Target, an HPr family phosphocarrier protein from Metabacillus: MIKKQFKMKPNTGIARLSAMLVIVSSRFSSKIELEYQGHKVNLKNSAQSLMELMDLKLYPGCQFLITVHGVDAYEALHTINVHIREAQAVKNSKKLVLLENVKLSL

Starting design, a 94-residue minibinder: SEEEEREEREELMVLTTVFAVQDGLPPEIIQLLVELVEAGGGDVPEKEIKQILRYMHKIKNGGPREKRRAIRELKRLLRRLIKYARRAQRARNQ

Predicted structure:
Amino acid sequence: MIKKQFKMKPNTGIARLSAMLVIVSSRFSSKIELEYQGHKVNLKNSAQSLMELMDLKLYPGCQFLITVHGVDAYEALHTINVHIREAQAVKNSKKLVLLENVKLSL
Amino acid sequence: SEEEEREEREELMVLTTVFAVQDGLPPEIIQLLVELVEAGGGDVPEKEIKQILRYMHKIKNGGPREKRRAIRELKRLLRRLIKYARRAQRARNQ
Repeated sequence: MIKKQFKMKPNTGIARLSAMLVIVSSRFSSKIELEYQGHKVNLKNSAQSLMELMDLKLYPGCQFLITVHGVDAYEALHTINVHIREAQAVKNSKKLVLLENVKLSL
Repeated sequence: SEEEEREEREELMVLTTVFAVQDGLPPEIIQLLVELVEAGGGDVPEKEIKQILRYMHKIKNGGPREKRRAIRELKRLLRRLIKYARRAQRARNQ
């Protein structure tokens, strides 16, 4: 079991960060939890995880803990750290590309 | 700010639509989600986004009866939200 505390930068997109955490977490076999103010969210439950993250009411500047347990735990935490840094750097405008890819999948 | 909150809801609705594809939801639901995003994903209140996610969870994980009910209810919700978003967009374009 490994843990890392993260701090959200003031200009962080909460929805994008939350969704990316859930998407990234689905790639690993480890158990992955986010803890904030005593509340724990399992990040591997797809839509349910996103709904629970929205209920935490995270805000820019807050701190949260990510706990990872499993055989790929170090790879998972490293990948999560990279994506959190990317999500906080500049709000990207990939939503049009994502929507077009969805349309193509229909 | 309200503009930032609207942008966040719009981004969240796009990502919700991506989740629907990843979870293998019926194409008709995915088409309605795309239509809603194009009409104005930022007009969807957070409570309604949560309700969409709740139905998606039931569709993915429910038994046959619960899945059929959740699909029916989600279609009704999405059609209602699309009408709402289109009215809101027309009001802003005047």

The site is a largely helical surface where the target's A15, A19, I23, A47, L50, M51 and M54 form a hydrophobic patch, bordered by polar R16, S46, Q48 and D55. Binder helices 1 and 3 cover this patch, while helices 1 and 2 also meet the target's C-terminal stretch, K95 to L106. All structures and binding effects described here are computed, not measured. The starting sequence is the initial working design.

## Round 1: positions 12 and 56

L12→T/M56→N makes predicted binding weaker. On binder helix 1, L12 rests against target A15, L50 and M54, and the shorter threonine no longer reaches L50. On helix 3, asparagine keeps methionine's contact with target A47. Both substitutions put polar groups against hydrophobic surface, so either could be responsible.

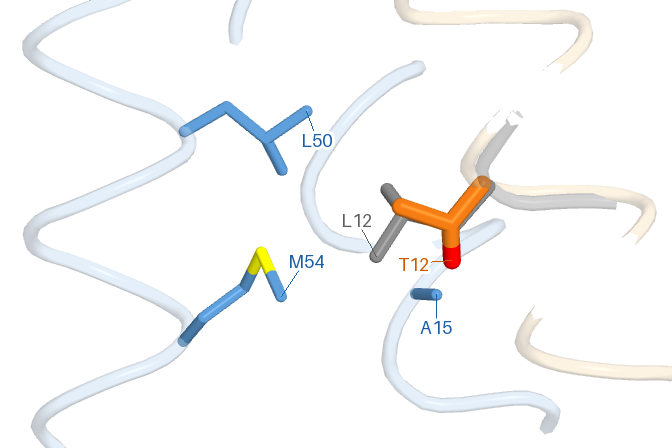
L12→T beside target A15, L50 and M54, with the old side chain gray, the new one orange and target residues blue. Here and below, any dashes link polar atoms that lie close in one sampled model; the text counts only contacts that most of the models share.

## Round 2: positions 14 and 50

V14→I/K50→T ranks worse. The long K50 side chain on binder helix 3 lies along target M51 and M54 and forms a salt bridge with target D55. Threonine is uncharged and only grazes this area, a plausible cause of the decline. However, isoleucine on helix 1 also gives up valine's contact with target L98, and binder E8 loses its hydrogen bond to the target backbone.

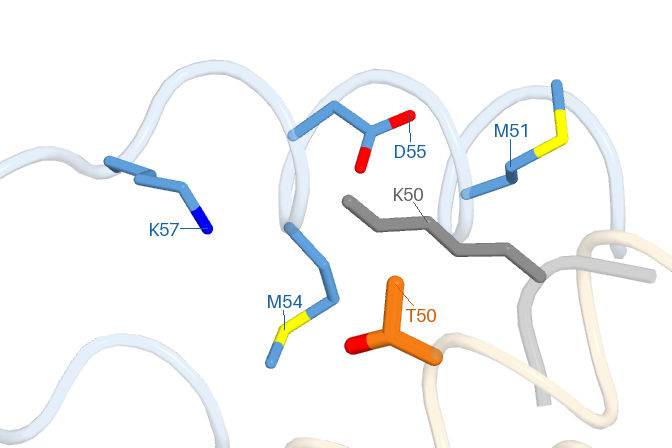
K50→T with target M51, M54, D55 and K57.

## Round 3: positions 11, 16 and 30

E11→A/T16→E/I30→T is expected to reduce affinity greatly. The complex cannot be modelled with confidence, so only the old contacts offer clues. Alanine cannot replace binder E11's salt bridge to target R16, and glutamate at 16 brings a charge near hydrophobic target L50. On helix 2, threonine offers less nonpolar surface than I30 presents to target L106.

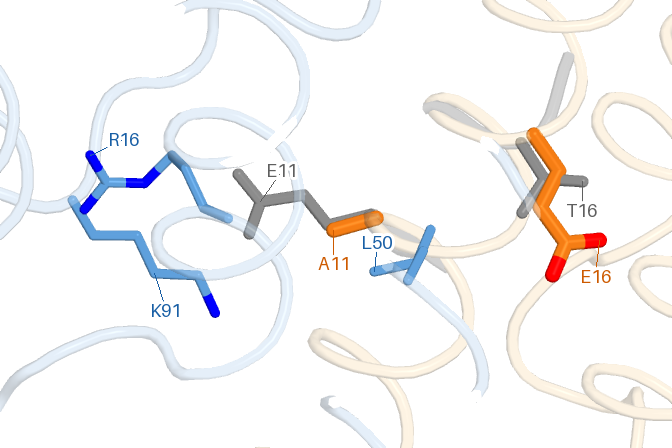
E11→A and T16→E laid onto the working design's pose, with target R16, L50 and K91.

## Round 4: positions 17 and 21

With T17→I/V21→Q, predicted binding is essentially unchanged. Both original residues lie on binder helix 1 against target V102. Isoleucine preserves that contact, while glutamine exchanges it for a hydrogen bond to target S105. A new hydrogen bond need not be a net gain, since polar groups must shed water to form it. The working design stays as it is.

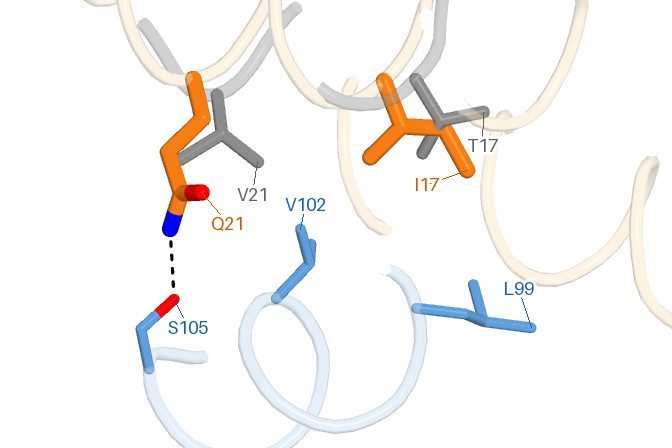
V21→Q and T17→I with target L99, V102 and S105.

## Round 5: positions 12, 23 and 46

L12→I/D23→E/E46→D ranks far worse, and no reliable binding pose emerges. Each substitution looks conservative but alters geometry. Isoleucine branches closer to the backbone than L12, which may spoil the fit against target L50 and M54. Glutamate lengthens the side chain that hydrogen-bonds to target S46, and aspartate shortens the helix 3 residue resting on target M54. Their individual effects cannot be separated.

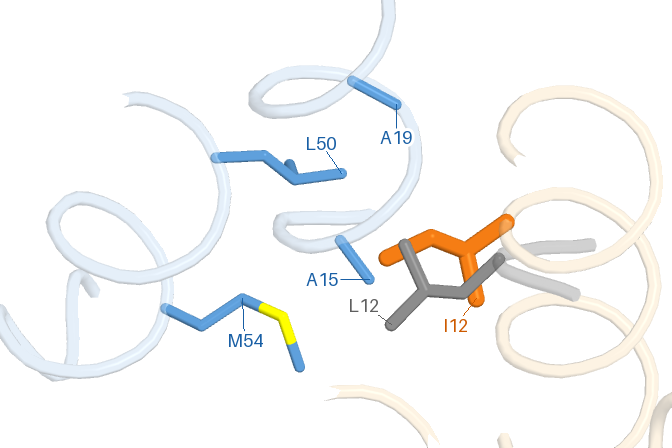
L12→I with target A15, A19, L50 and M54.

## Round 6: positions 8 and 10

After E8→Q/E10→F, predicted binding is much weaker, and the binder's placement is uncertain. Near the start of helix 1, E8 lies against target I14 and A15 and accepts a hydrogen bond from the A15 backbone. E10 pairs with target K95. Neutral glutamine is a weaker acceptor and phenylalanine cannot form a salt bridge, so the lost negative charges may matter.

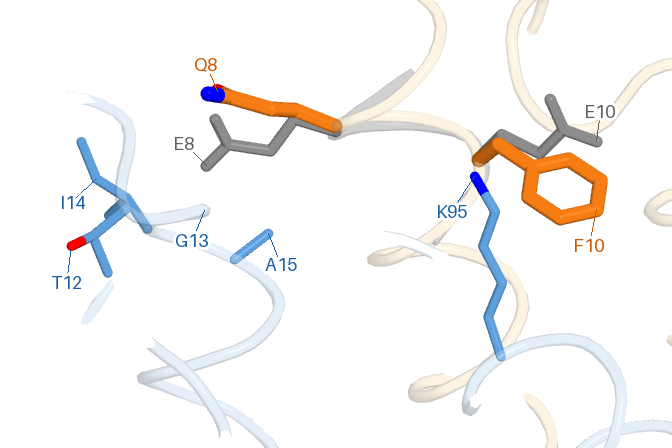
E8→Q and E10→F with target T12, G13, I14, A15 and K95.

## Round 7: positions 12, 49 and 50

L12→I/I49→L/K50→I sharply reduces predicted binding and yields no dependable pose. All three original residues touch target M54, from binder helices 1 and 3. Reshaping them together may disrupt the packing around that methionine, and isoleucine at 50 cannot pair with target D55. Hydrophobicity alone does not appear to ensure a fit here.

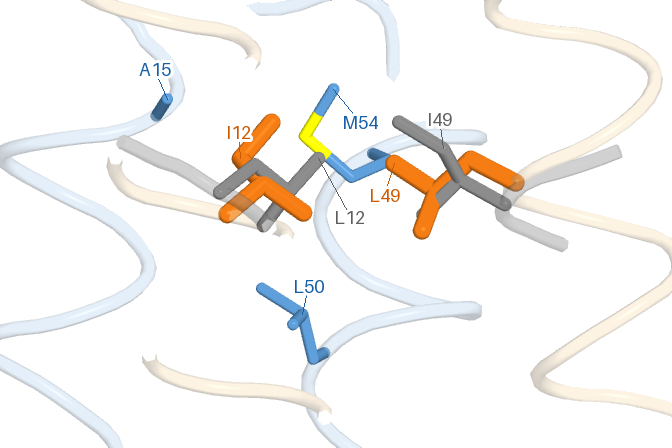
L12→I and I49→L with target A15, L50 and M54.

## Round 8: positions 23 and 31

D23→P/Q31→M ranks much worse, leaving the modelled interface unresolved. Proline cannot make binder D23's hydrogen bond to target S46, and it constrains the backbone at the end of helix 1. Q31, on binder helix 2, only brushes target L106. That makes proline the likelier cause, although it is not tested alone.

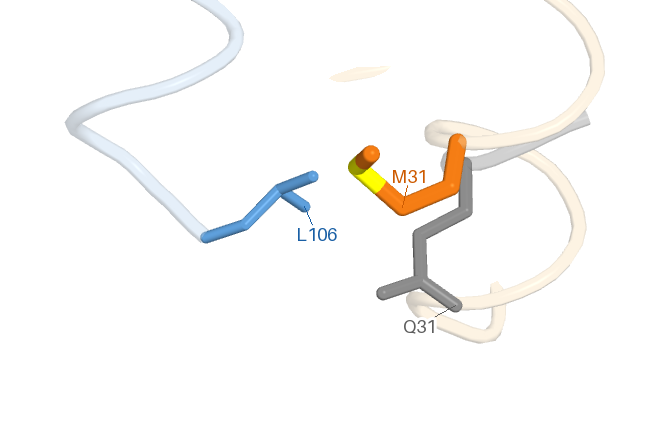
Q31→M beside target L106.

## Round 9: positions 30, 46 and 56

For I30→V/E46→N/M56→Y, predicted binding is far weaker, with no trustworthy pose. Valine trims the binder side chain touching target L106, and asparagine shortens and neutralizes the one on target M54. Tyrosine puts a rigid ring where flexible M56 meets target A47. Crowding there is possible, but the old contacts do not establish a cause.

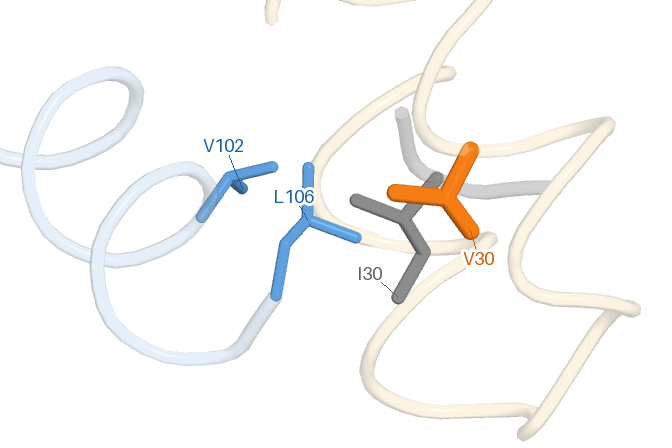
I30→V with target V102 and L106.

## Round 10: positions 18, 21 and 56

V18→L/V21→Y/M56→R is expected to reduce affinity severely, and the binder's position is again uncertain. On helix 1, V18 skims target L98 and V102, while V21 sits against V102. Both replacements need more room. Arginine also brings a charge to target A47, whose methyl group offers no partner for it.

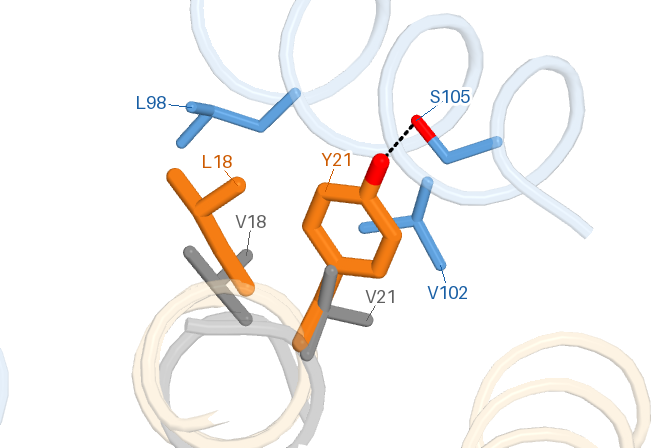
V21→Y and V18→L with target L98, V102 and S105.

## Round 11: positions 14, 30 and 57

V14→E/I30→F/H57→Q ranks about the same. Glutamate gives up valine's packing on target K95 and L98, keeping only a glancing contact with K95, and phenylalanine loses I30's hold on target L106. On binder helix 3, glutamine stays against target Q48 and adds a hydrogen bond to it. Either gains offset losses, or these C-terminal contacts contribute little. The starting sequence remains the working design.

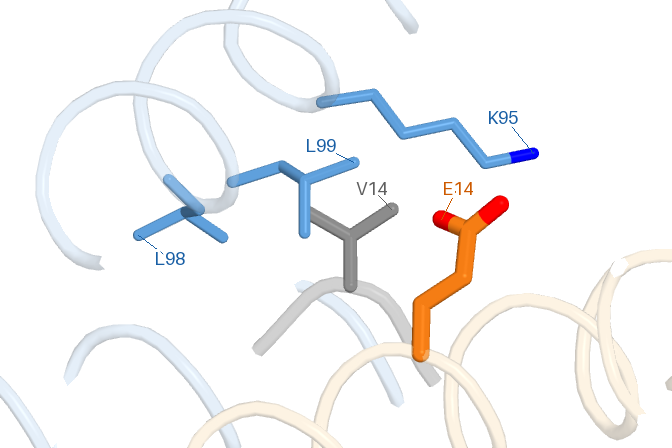
V14→E with target K95, L98 and L99.

## Round 12: positions 17, 19 and 89

With T17→V/F19→I/Q89→R, predicted binding is much stronger. F19, on binder helix 1, lies against target A19, V22, I23 and L50. The smaller isoleucine keeps I23 and L50, leaves the other two and reaches target S46. Valine at 17 still touches target V102, and position 89, on helix 4, has no steady target contact before or after.

Nearby, binder L15 gains packing on target R16, V18 reaches target I23, and Q22 forms a hydrogen bond to target S26. Removing the aromatic ring may let helix 1 settle more closely along the target, though no variant isolates that effect. All three substitutions enter the working design.

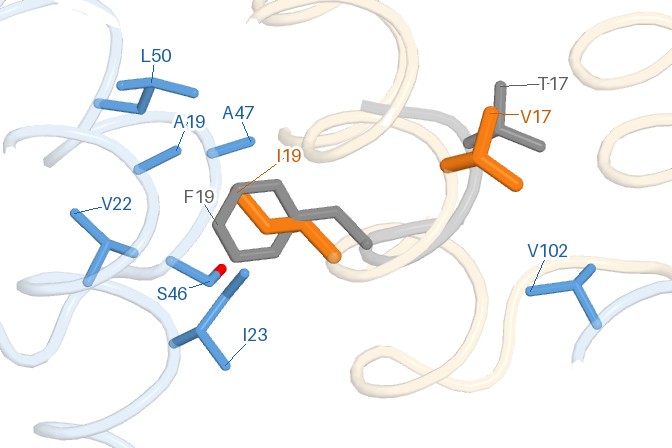
F19→I and T17→V with target A19, V22, I23, S46, A47, L50 and V102.

## Round 13: positions 14 and 21

V14→A/V21→K is expected to enhance affinity. The two binder valines touch target K95 and V102, respectively, and neither replacement makes a steady contact. Binder V34 also loses its packing on target K103. The contacts do not explain the gain, but they suggest that gripping the C-terminal stretch is dispensable. Alanine and lysine both favor helices more than valine does, which may help. Both substitutions are carried forward.

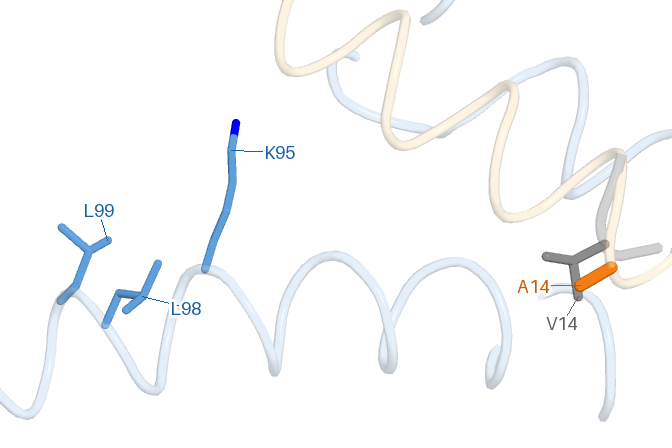
V14→A with target K95, L98 and L99.

## Round 14: positions 21 and 84

Predicted binding is reduced by K21→V/Y84→R. Valine restores the contact with target V102, and binder V34 returns to target K103, so recovered contacts do not guarantee a better design. Position 84, on helix 4, has no steady target contact with either side chain, but could influence the binder's own fold. The decline therefore cannot be assigned to the reversion alone, and the working design keeps K21 and Y84.

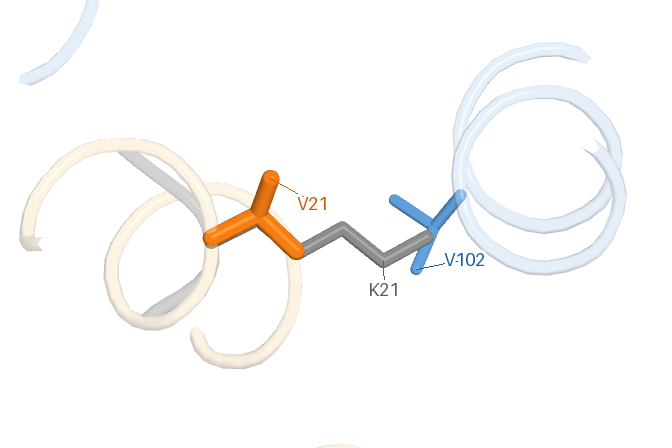
K21→V beside target V102, with the old binder laid onto the new pose.

## Round 15: positions 8, 22 and 23

E8→Q/Q22→Y/D23→N ranks far worse and gives no convincing pose. In the working design, E8 touches target G13, while Q22 and D23, at the other end of helix 1, hydrogen-bond to target S26 and S46. Tyrosine is probably too bulky to reproduce glutamine's geometry, and the two amides each remove a negative charge. E8→Q also features in round 6's large decline, but neither round tests it alone.

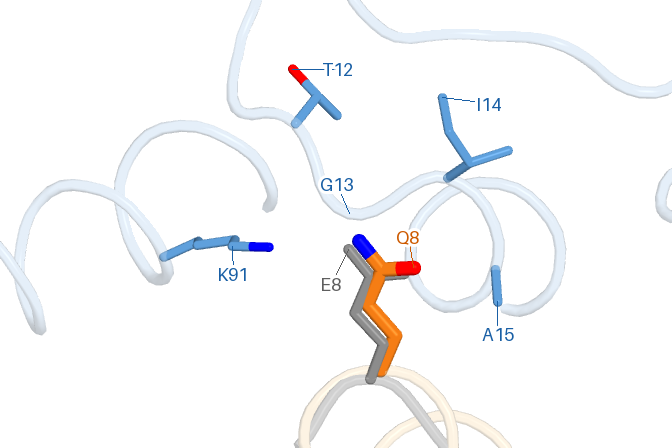
E8→Q laid onto the working design's pose, with target T12, G13, I14, A15 and K91.

## Round 16: positions 15, 19 and 46

L15→M/I19→V/E46→S gives weaker predicted binding. Binder L15 spans target R16, A19, M20 and I23. Methionine keeps only A19 of these and picks up target L98. Valine at 19 retains target I23 and adds target S46 and A47, while serine at binder position 46 scarcely reaches target M54. Binder I49 and K50 gain packing on the target's methionines, which apparently does not offset the losses at 15 and 46.

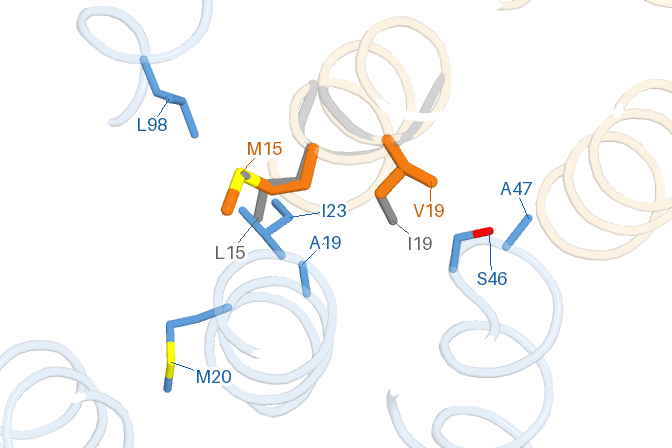
L15→M and I19→V with target A19, M20, I23, S46, A47 and L98, the old binder laid onto the new pose.

## The resulting design

The best design overall is that of round 13, which carries V14→A/T17→V/F19→I/V21→K/Q89→R. It ranks far better than the start, and its interface is modelled with confidence.

Its sequence: SEEEEREEREELMALTVVIAKQDGLPPEIIQLLVELVEAGGGDVPEKEIKQILRYMHKIKNGGPREKRRAIRELKRLLRRLIKYARRARRARNQ

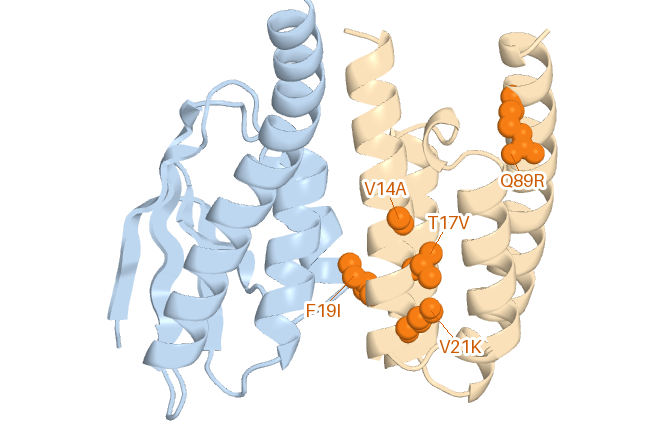
The whole final complex, with the target pale blue, the binder pale orange and side chains that differ from the start as orange spheres.

## What this target wants from a binder

The predictions favor aliphatic side chains fitted to the helical patch. On binder helix 1, L12 covers target A15, L50 and M54, L15 spans target R16, A19, M20 and I23, and V18 and I19 meet target I23. On helix 3, L53 covers target A47, L50 and M51, with flexible M56 also on A47.

At the rim, the favored design uses long charged side chains that also pack: E8 on target G13, E11 on R16, E46 on M54, R54 on M51, and K50 on M54 with its salt bridge to D55. Binder Q22 and D23 hydrogen-bond to the target's S26 and S46, and binder H57 rests on target Q48.

Every variant that replaces binder E8, L12, D23, E46, K50 or M56 ranks worse, even when the change looks conservative. Because substitutions always come in groups, these are cautions rather than individual requirements. The predictions also give little reason to add hydrophobic bulk facing the target's C-terminal stretch, which the best design does not steadily touch. They favor close packing around target I23, L50 and M54, with the surrounding hydrogen bonds and the D55 salt bridge preserved.